Designing a nanobody against a metalloregulation DNA-binding stress protein

The target is a metalloregulation DNA-binding stress protein from Bacillales, possibly a single domain of it. The site is largely helical, with a few loop residues, and mixes aromatic, aliphatic and charged side chains.

Target sequence: MNLENVLNQQIADFNVLYTKLHRFHWYVKGPQFFTLHEKFEEFYNETADYIDEYAERLLAIGGSPIATMKQFLQAATLSEDGNEQTSKRVKKW

The binder is a nanobody of 112 residues, with three variable loops, CDR1 to CDR3.

Starting sequence: EVQLVESGGGLVQAGGSLRLSCVASGITFSILILAWYRQPPGNERDWVATIGIRSSMQADSVKGRFTVSRDNAKNTLYLQMNSLEPEDTATYYCWDMFNEIWGQGTLVTVSS

Co-folded model of the target and the binder:
Amino acid sequence: MNLENVLNQQIADFNVLYTKLHRFHWYVKGPQFFTLHEKFEEFYNETADYIDEYAERLLAIGGSPIATMKQFLQAATLSEDGNEQTSKRVKKW
Amino acid sequence: EVQLVESGGGLVQAGGSLRLSCVASGITFSILILAWYRQPPGNERDWVATIGIRSSMQADSVKGRFTVSRDNAKNTLYLQMNSLEPEDTATYYCWDMFNEIWGQGTLVTVSS
């Protein structure tokens, strides 16, 4: 896999992660709620910074960052979906 | 297929230290957000610590005593546990946020 494809896969995976972190931020419940709620927000803000850093690096080496949701889903190795068992477990964070 | 395997549990005296490991396979480790949970005997699974890409956090009950870290070259998450107390006795699990999967657990027993 060449460097452009690797960087674009990372950009895609970070975009999927960003969306999953928002879901965890919104739906977290349980005794650790306040701590986890704040930290998921910190994590998705960090992820947004990485997305920009990777895209700008790719531009700097003459590549073309992917930039649509369809492209992200096509290139990502991570799933945006949780399974039903996992979704029920998320509410107990 | 993503797999998480915990190790390093065992019997330790109160005041002692233990280092747990969680080895991840089948995924690019550096982008994972990983957590340690523990399940004391007869109780629900409780959050212990989480490590993200740049930062980490720990539950108030373990702050100052436990440190979470990662070695991306070895695809390994660590939990350094110091000043162990009997209340820390539990099965410790690692959890992968992206794939929403658990490891098998490693038992830690802290004797008084």

Residues are numbered sequentially along each chain, without an antibody numbering scheme. All structures and binding effects described here are computed, and none is a laboratory measurement. Each design is built on and compared with the best so far, called the reference.

1. F29G removes the side chain of Phe29 in the binder's CDR1. Its contacts are unknown, because the starting nanobody cannot be placed reliably on the target. Predicted binding is stronger, and this design becomes the reference. The nanobody now settles into a position with Gly29 just brushing the target's Asp13 and Thr77. Such faint contact explains little, so the benefit may come from removing an obstructing ring or letting the loop bend more freely.

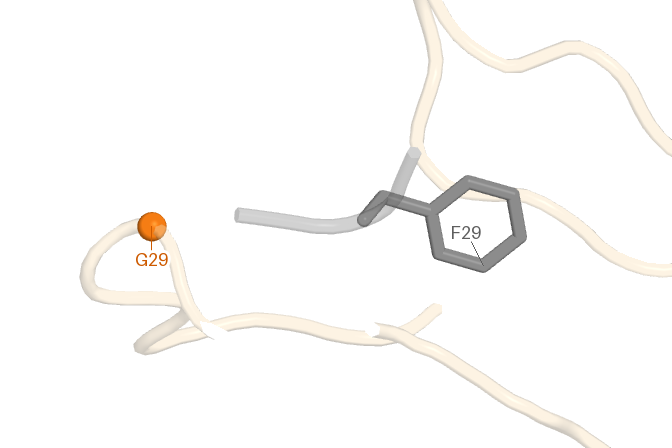
F29G, with the old binder laid onto the new pose and no target residue near enough to draw; close-ups show the old side chain in gray, the new in orange and target residues in blue. Only one of the repeated predictions is pictured each time, with dashes for its possible hydrogen bonds; a bond that most other predictions lack is treated as absent in the text.

2. G52H adds a side chain in CDR2, where the binder's Gly52 only grazes the target's Phe43. The design is expected to be a stronger binder and becomes the reference. His52 lies against the target's Phe43 and Glu46 and hydrogen-bonds to Thr47 and the Phe43 backbone. A ring with polar nitrogens probably suits this partly aromatic, partly polar patch. Elsewhere, the binder's Trp47 meets the target's Lys39, although binder Arg45 moves near the like charge of target Lys91.

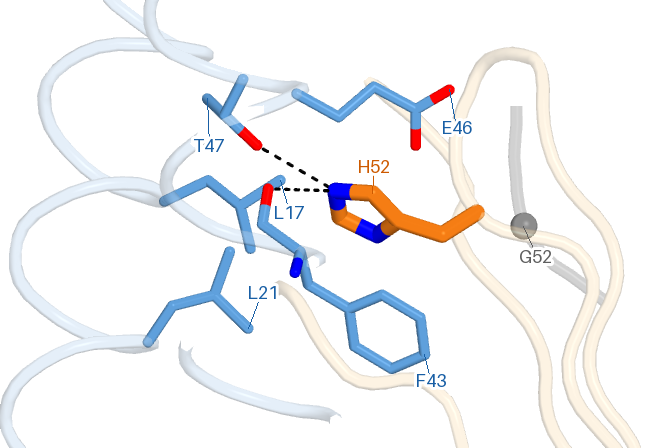
G52H beside the target's Leu17, Leu21, Phe43, Glu46 and Thr47.

3. S55P replaces the binder's Ser55, a CDR2 residue that hydrogen-bonds to the target's Glu46 through both side chain and backbone. The change is predicted to destabilize the complex severely and is dropped. No dependable binding position remains. Proline has neither a hydroxyl nor a backbone NH to donate, and its ring may also distort the loop.

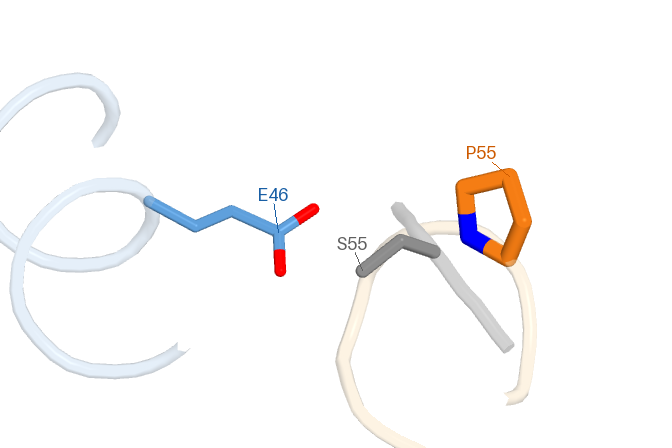
S55P beside the target's Glu46.

4. I33Y enlarges Ile33 in CDR1, which makes only light contact with the target's Leu17. Predicted binding is weaker, so isoleucine stays. Tyr33 does rest against the target's Phe14 and Leu17, but the binder's Met97 loses Leu17 and its Ser55 loses the backbone bond to Glu46. The larger ring seems to make its contacts at the expense of other residues.

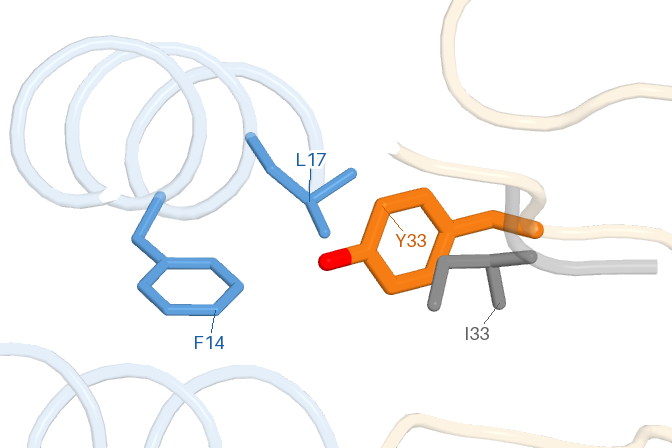
I33Y beside the target's Phe14 and Leu17.

5. M97K puts a charge in CDR3, where the binder's Met97 nestles among the target's Leu17, Leu21, Phe24 and Phe43. This design is expected to be a much weaker binder and is set aside. The nanobody no longer has a reliable placement. Lysine is about as long as methionine, so the likely problem is the cost of burying a charge among hydrophobic side chains.

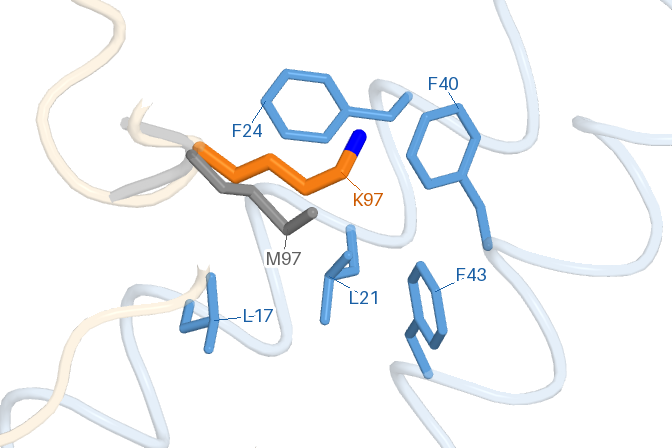
M97K, laid onto the earlier design's pose, with the target's Leu17, Leu21, Phe24, Phe40 and Phe43.

6. N99R lengthens Asn99, a CDR3 residue with no steady contact with the target. The change is expected to help and is carried forward. Arg99 reaches the target's Leu78, and the binder's CDR1 shifts: Ser30 hydrogen-bonds to the target's Gln10, while Leu32 takes over from Ile31 against the target's Asp13 and Phe14. Binder Arg45 also moves away from target Lys91. The gain may owe as much to these adjustments as to arginine's own contact.

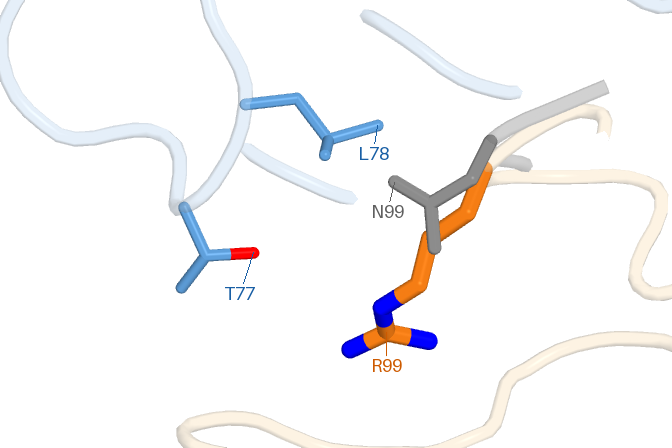
N99R beside the target's Thr77 and Leu78.

7. R99Q swaps the binder's new arginine, which leans on the target's Leu78, for a shorter, neutral side chain. The result is expected to be a weaker binder, and arginine is retained. Gln99 only skims the target's Thr77 and Leu78, and the binder's Ser55 loses its backbone bond to Glu46. Length or positive charge may matter here, though this comparison cannot separate them.

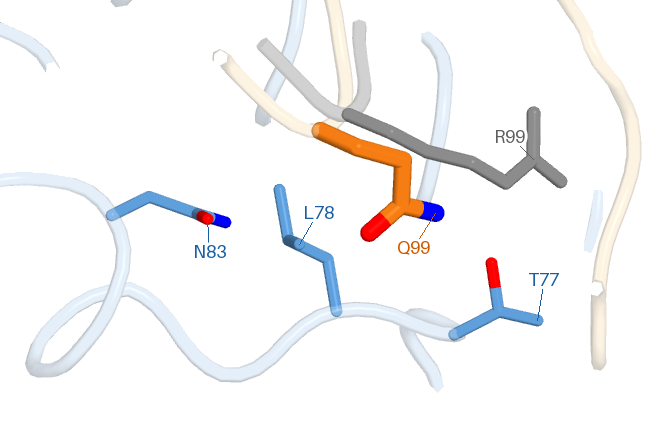
R99Q beside the target's Thr77, Leu78 and Asn83.

8. W95L shrinks the binder's Trp95, which sits in CDR3 against the target's Phe24 and Trp93. Predicted binding is far weaker, and the reference stands. The variant has no trustworthy position on the target. Leucine is still hydrophobic, but it probably lacks the reach and broad, flat face needed to join this aromatic cluster.

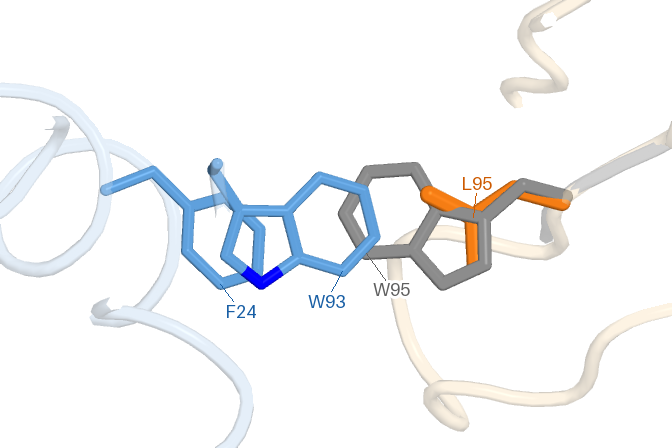
W95L, laid onto the earlier design's pose, with the target's Phe24 and Trp93.

9. M57S shortens Met57 in CDR2, which lies across the target's Lys39, Glu42 and Phe43. The change is predicted to stabilize the complex, giving a new reference. Ser57 keeps only the Lys39 contact, and the binder's Ser55 gives up its backbone bond to Glu46. These losses do not explain the improvement. Possibly a small polar residue is easier to accommodate beside the charged side chains.

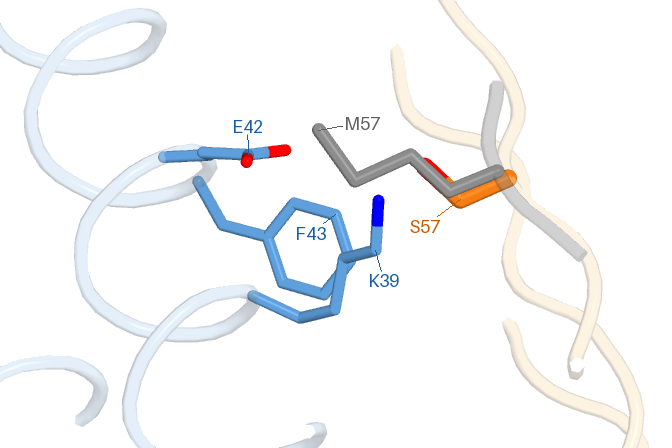
M57S beside the target's Lys39, Glu42 and Phe43.

10. I53V trims a methyl group from the binder's Ile53, a CDR2 residue touching the target's Phe14 and Tyr50. Predicted binding is essentially unchanged, and the reference keeps isoleucine. Val53 touches both rings too, although binder His52 loses its packing with Phe43 and binder Arg54 its backbone bond to Glu46. Either branched hydrophobic residue appears adequate.

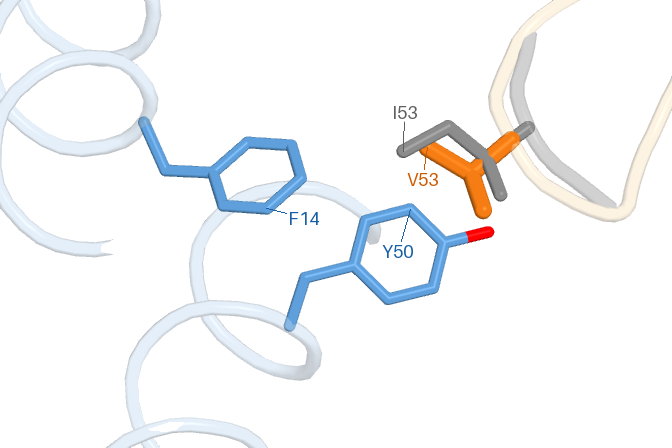
I53V beside the target's Phe14 and Tyr50.

11. F98L alters Phe98 in CDR3, whose ring contacts the target's Asp13, Val16, Leu17 and Leu78 and whose backbone hydrogen-bonds to Lys20. The change is expected to hurt greatly and is not kept. Leu98 preserves the backbone bond and the contacts with both target leucines, but loses Asp13 and Val16. The binder's Trp47 also parts from the target's Lys39. Leucine probably fills too little of the space the ring occupied.

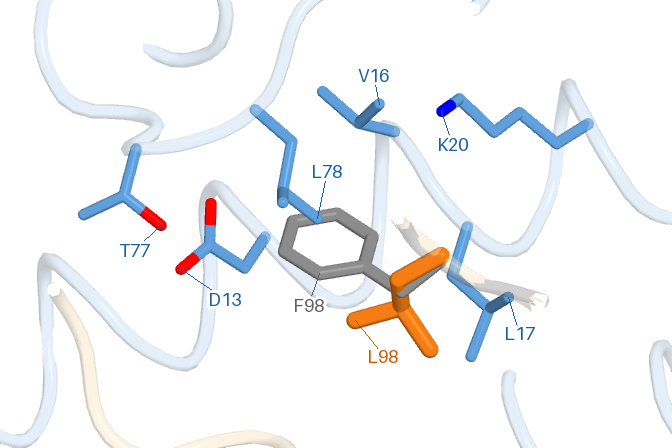
F98L among the target's Asp13, Val16, Leu17, Lys20, Thr77 and Leu78.

12. R99L makes binder position 99 hydrophobic. In the present reference, Arg99 only brushes the target's Lys20, Thr77 and Leu78. Predicted binding is much weaker, so arginine remains. Leu99 makes scant contact with Leu78, and despite some new contacts elsewhere, CDR1 loses the Ser30 bond to the target's Gln10 and the Leu32 contacts with Asp13 and Phe14. This suggests that position 99 influences how the neighboring loop sits.

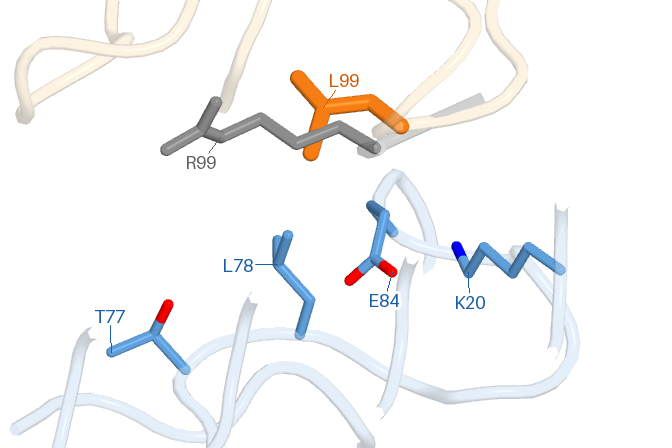
R99L beside the target's Lys20, Thr77, Leu78 and Glu84.

13. R54K exchanges one positive residue for another in CDR2. The binder's Arg54 forms a salt bridge with the target's Glu53, rests on Tyr50, and makes backbone hydrogen bonds to Glu46 and Tyr50. The change is expected to make little difference and is not adopted. Lys54 reproduces all these interactions, which suggests that a long, positively charged side chain of either kind will serve.

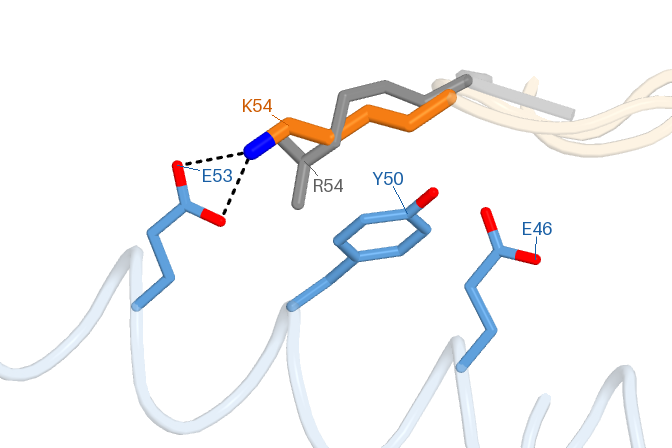
R54K beside the target's Glu46, Tyr50 and Glu53.

14. F98W puts a larger ring in place of the binder's Phe98, which sits against the target's Asp13, Val16, Leu17 and Leu78. The design is expected to be a far weaker binder and is discarded. Trp98 reaches the target's Phe14 and hydrogen-bonds to the Asp13 backbone, but loses Val16. The binder's Ser30 also loses Gln10, and its Leu32 loses Asp13 and Phe14. The extra bulk seems to displace CDR1. Taken with the leucine result, this points to a space sized for phenylalanine.

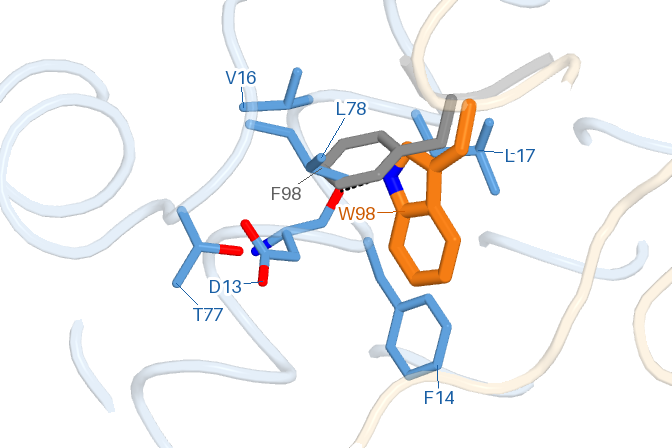
F98W among the target's Asp13, Phe14, Val16, Leu17, Thr77 and Leu78.

15. E100N removes a negative charge from CDR3. The binder's Glu100 forms salt bridges with the target's Lys20 and Arg23 and also touches Phe24 and Val90. The change is predicted to destabilize the complex greatly, and glutamate stays. No reliable binding position is found. Shorter and uncharged, asparagine cannot replace the salt bridges, which probably anchor the loop.

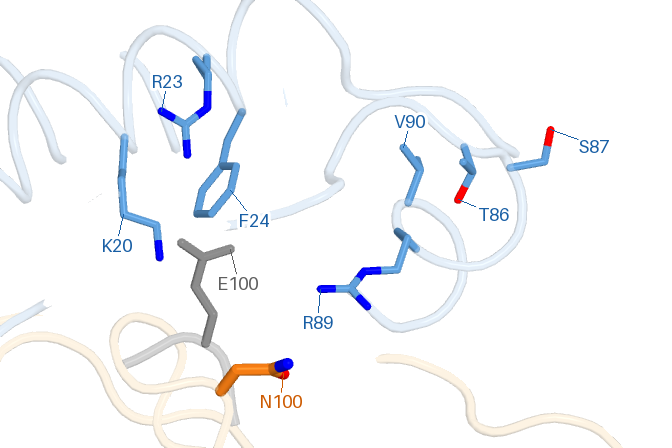
E100N with nearby target residues, including Lys20, Arg23, Phe24 and Val90.

16. R99Y places an aromatic ring where the binder's Arg99 lightly touches the target's Lys20, Thr77 and Leu78. Predicted binding falls sharply, leaving the reference in place. Tyr99 lies against Leu78, but in CDR1, Leu32 loses the target's Asp13 and Leu17, and Ile33 loses Phe43. Contact with Leu78 is evidently not enough. Arginine is the only positive residue tried here, so its charge may matter, although it forms no salt bridge with the target.

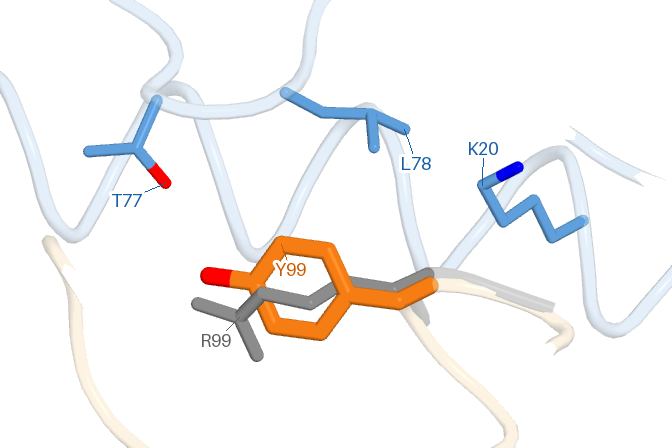
R99Y beside the target's Lys20, Thr77 and Leu78.

17. Q58Y replaces Gln58, a CDR2 residue that makes no lasting contact with the target. Predicted binding stays about the same, and the change is not carried forward. Tyr58 finds no steady partner either. Nearby, the binder's Ser57 gains contact with the target's Phe43 while His52 loses its packing there. Position 58 probably lies outside the working interface.

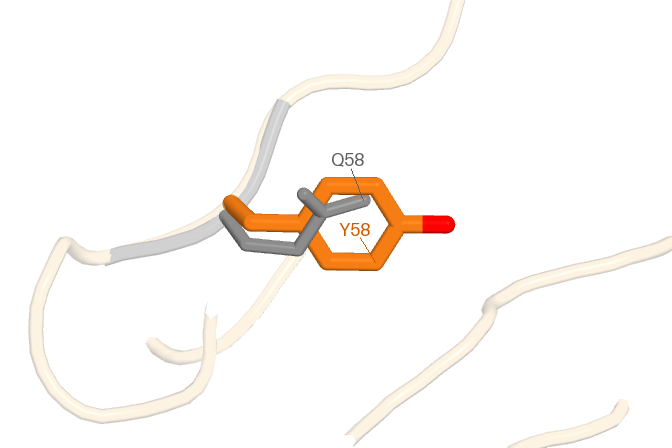
Q58Y, with no target residue close enough to be drawn.

The best design is F29G+G52H+M57S+N99R. It is expected to be a much stronger binder than the starting nanobody, and its interface is modelled with confidence.

Final sequence: EVQLVESGGGLVQAGGSLRLSCVASGITGSILILAWYRQPPGNERDWVATIHIRSSSQADSVKGRFTVSRDNAKNTLYLQMNSLEPEDTATYYCWDMFREIWGQGTLVTVSS

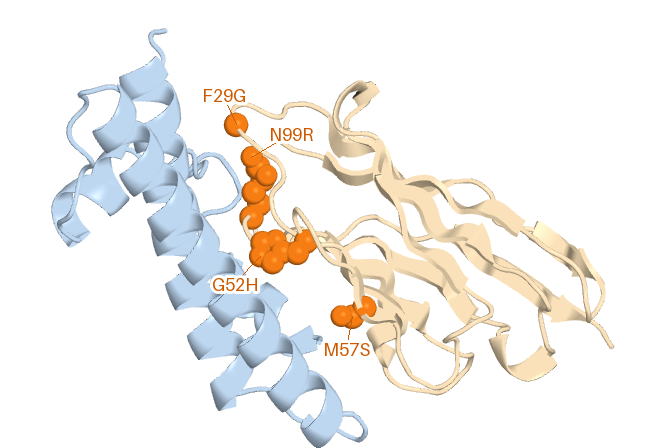
The final complex, with the target in pale blue, the binder in pale orange and the side chains that differ from the start as orange spheres.

Against this target, the predictions favor a CDR3 that combines closely fitted hydrophobic residues with a negative charge. The binder's Trp95 meets the target's Trp93, which framework residues Tyr37 and Trp102 also touch. Binder Met97 now lies against the target's Phe40 and Phe43, and binder Phe98 fits beside Val16, Leu17 and Leu78. Binder Glu100 pairs with the target's Lys20 and Arg23. Arginine is preferred at binder position 99, despite its light contact.

In CDR2, the predictions favor histidine at 52 for the target's Phe43 and Thr47, a branched hydrophobic residue at 53 for Phe14 and Tyr50, a positive residue at 54 for Glu53, and serine at 55 to bond with Glu46. Small residues are preferred at binder positions 29 and 57. In CDR1, Ser30 and Leu32 are best left undisturbed against the target's Gln10, Asp13 and Phe14.

The changes to avoid in the binder are a bulky ring at 33, proline at 55, a smaller residue at 95, a buried charge at 97, a smaller or larger residue at 98, and loss of the charge at 99 or 100. Added contacts do not ensure stronger predicted binding, particularly when a larger side chain makes them while its neighbors lose theirs.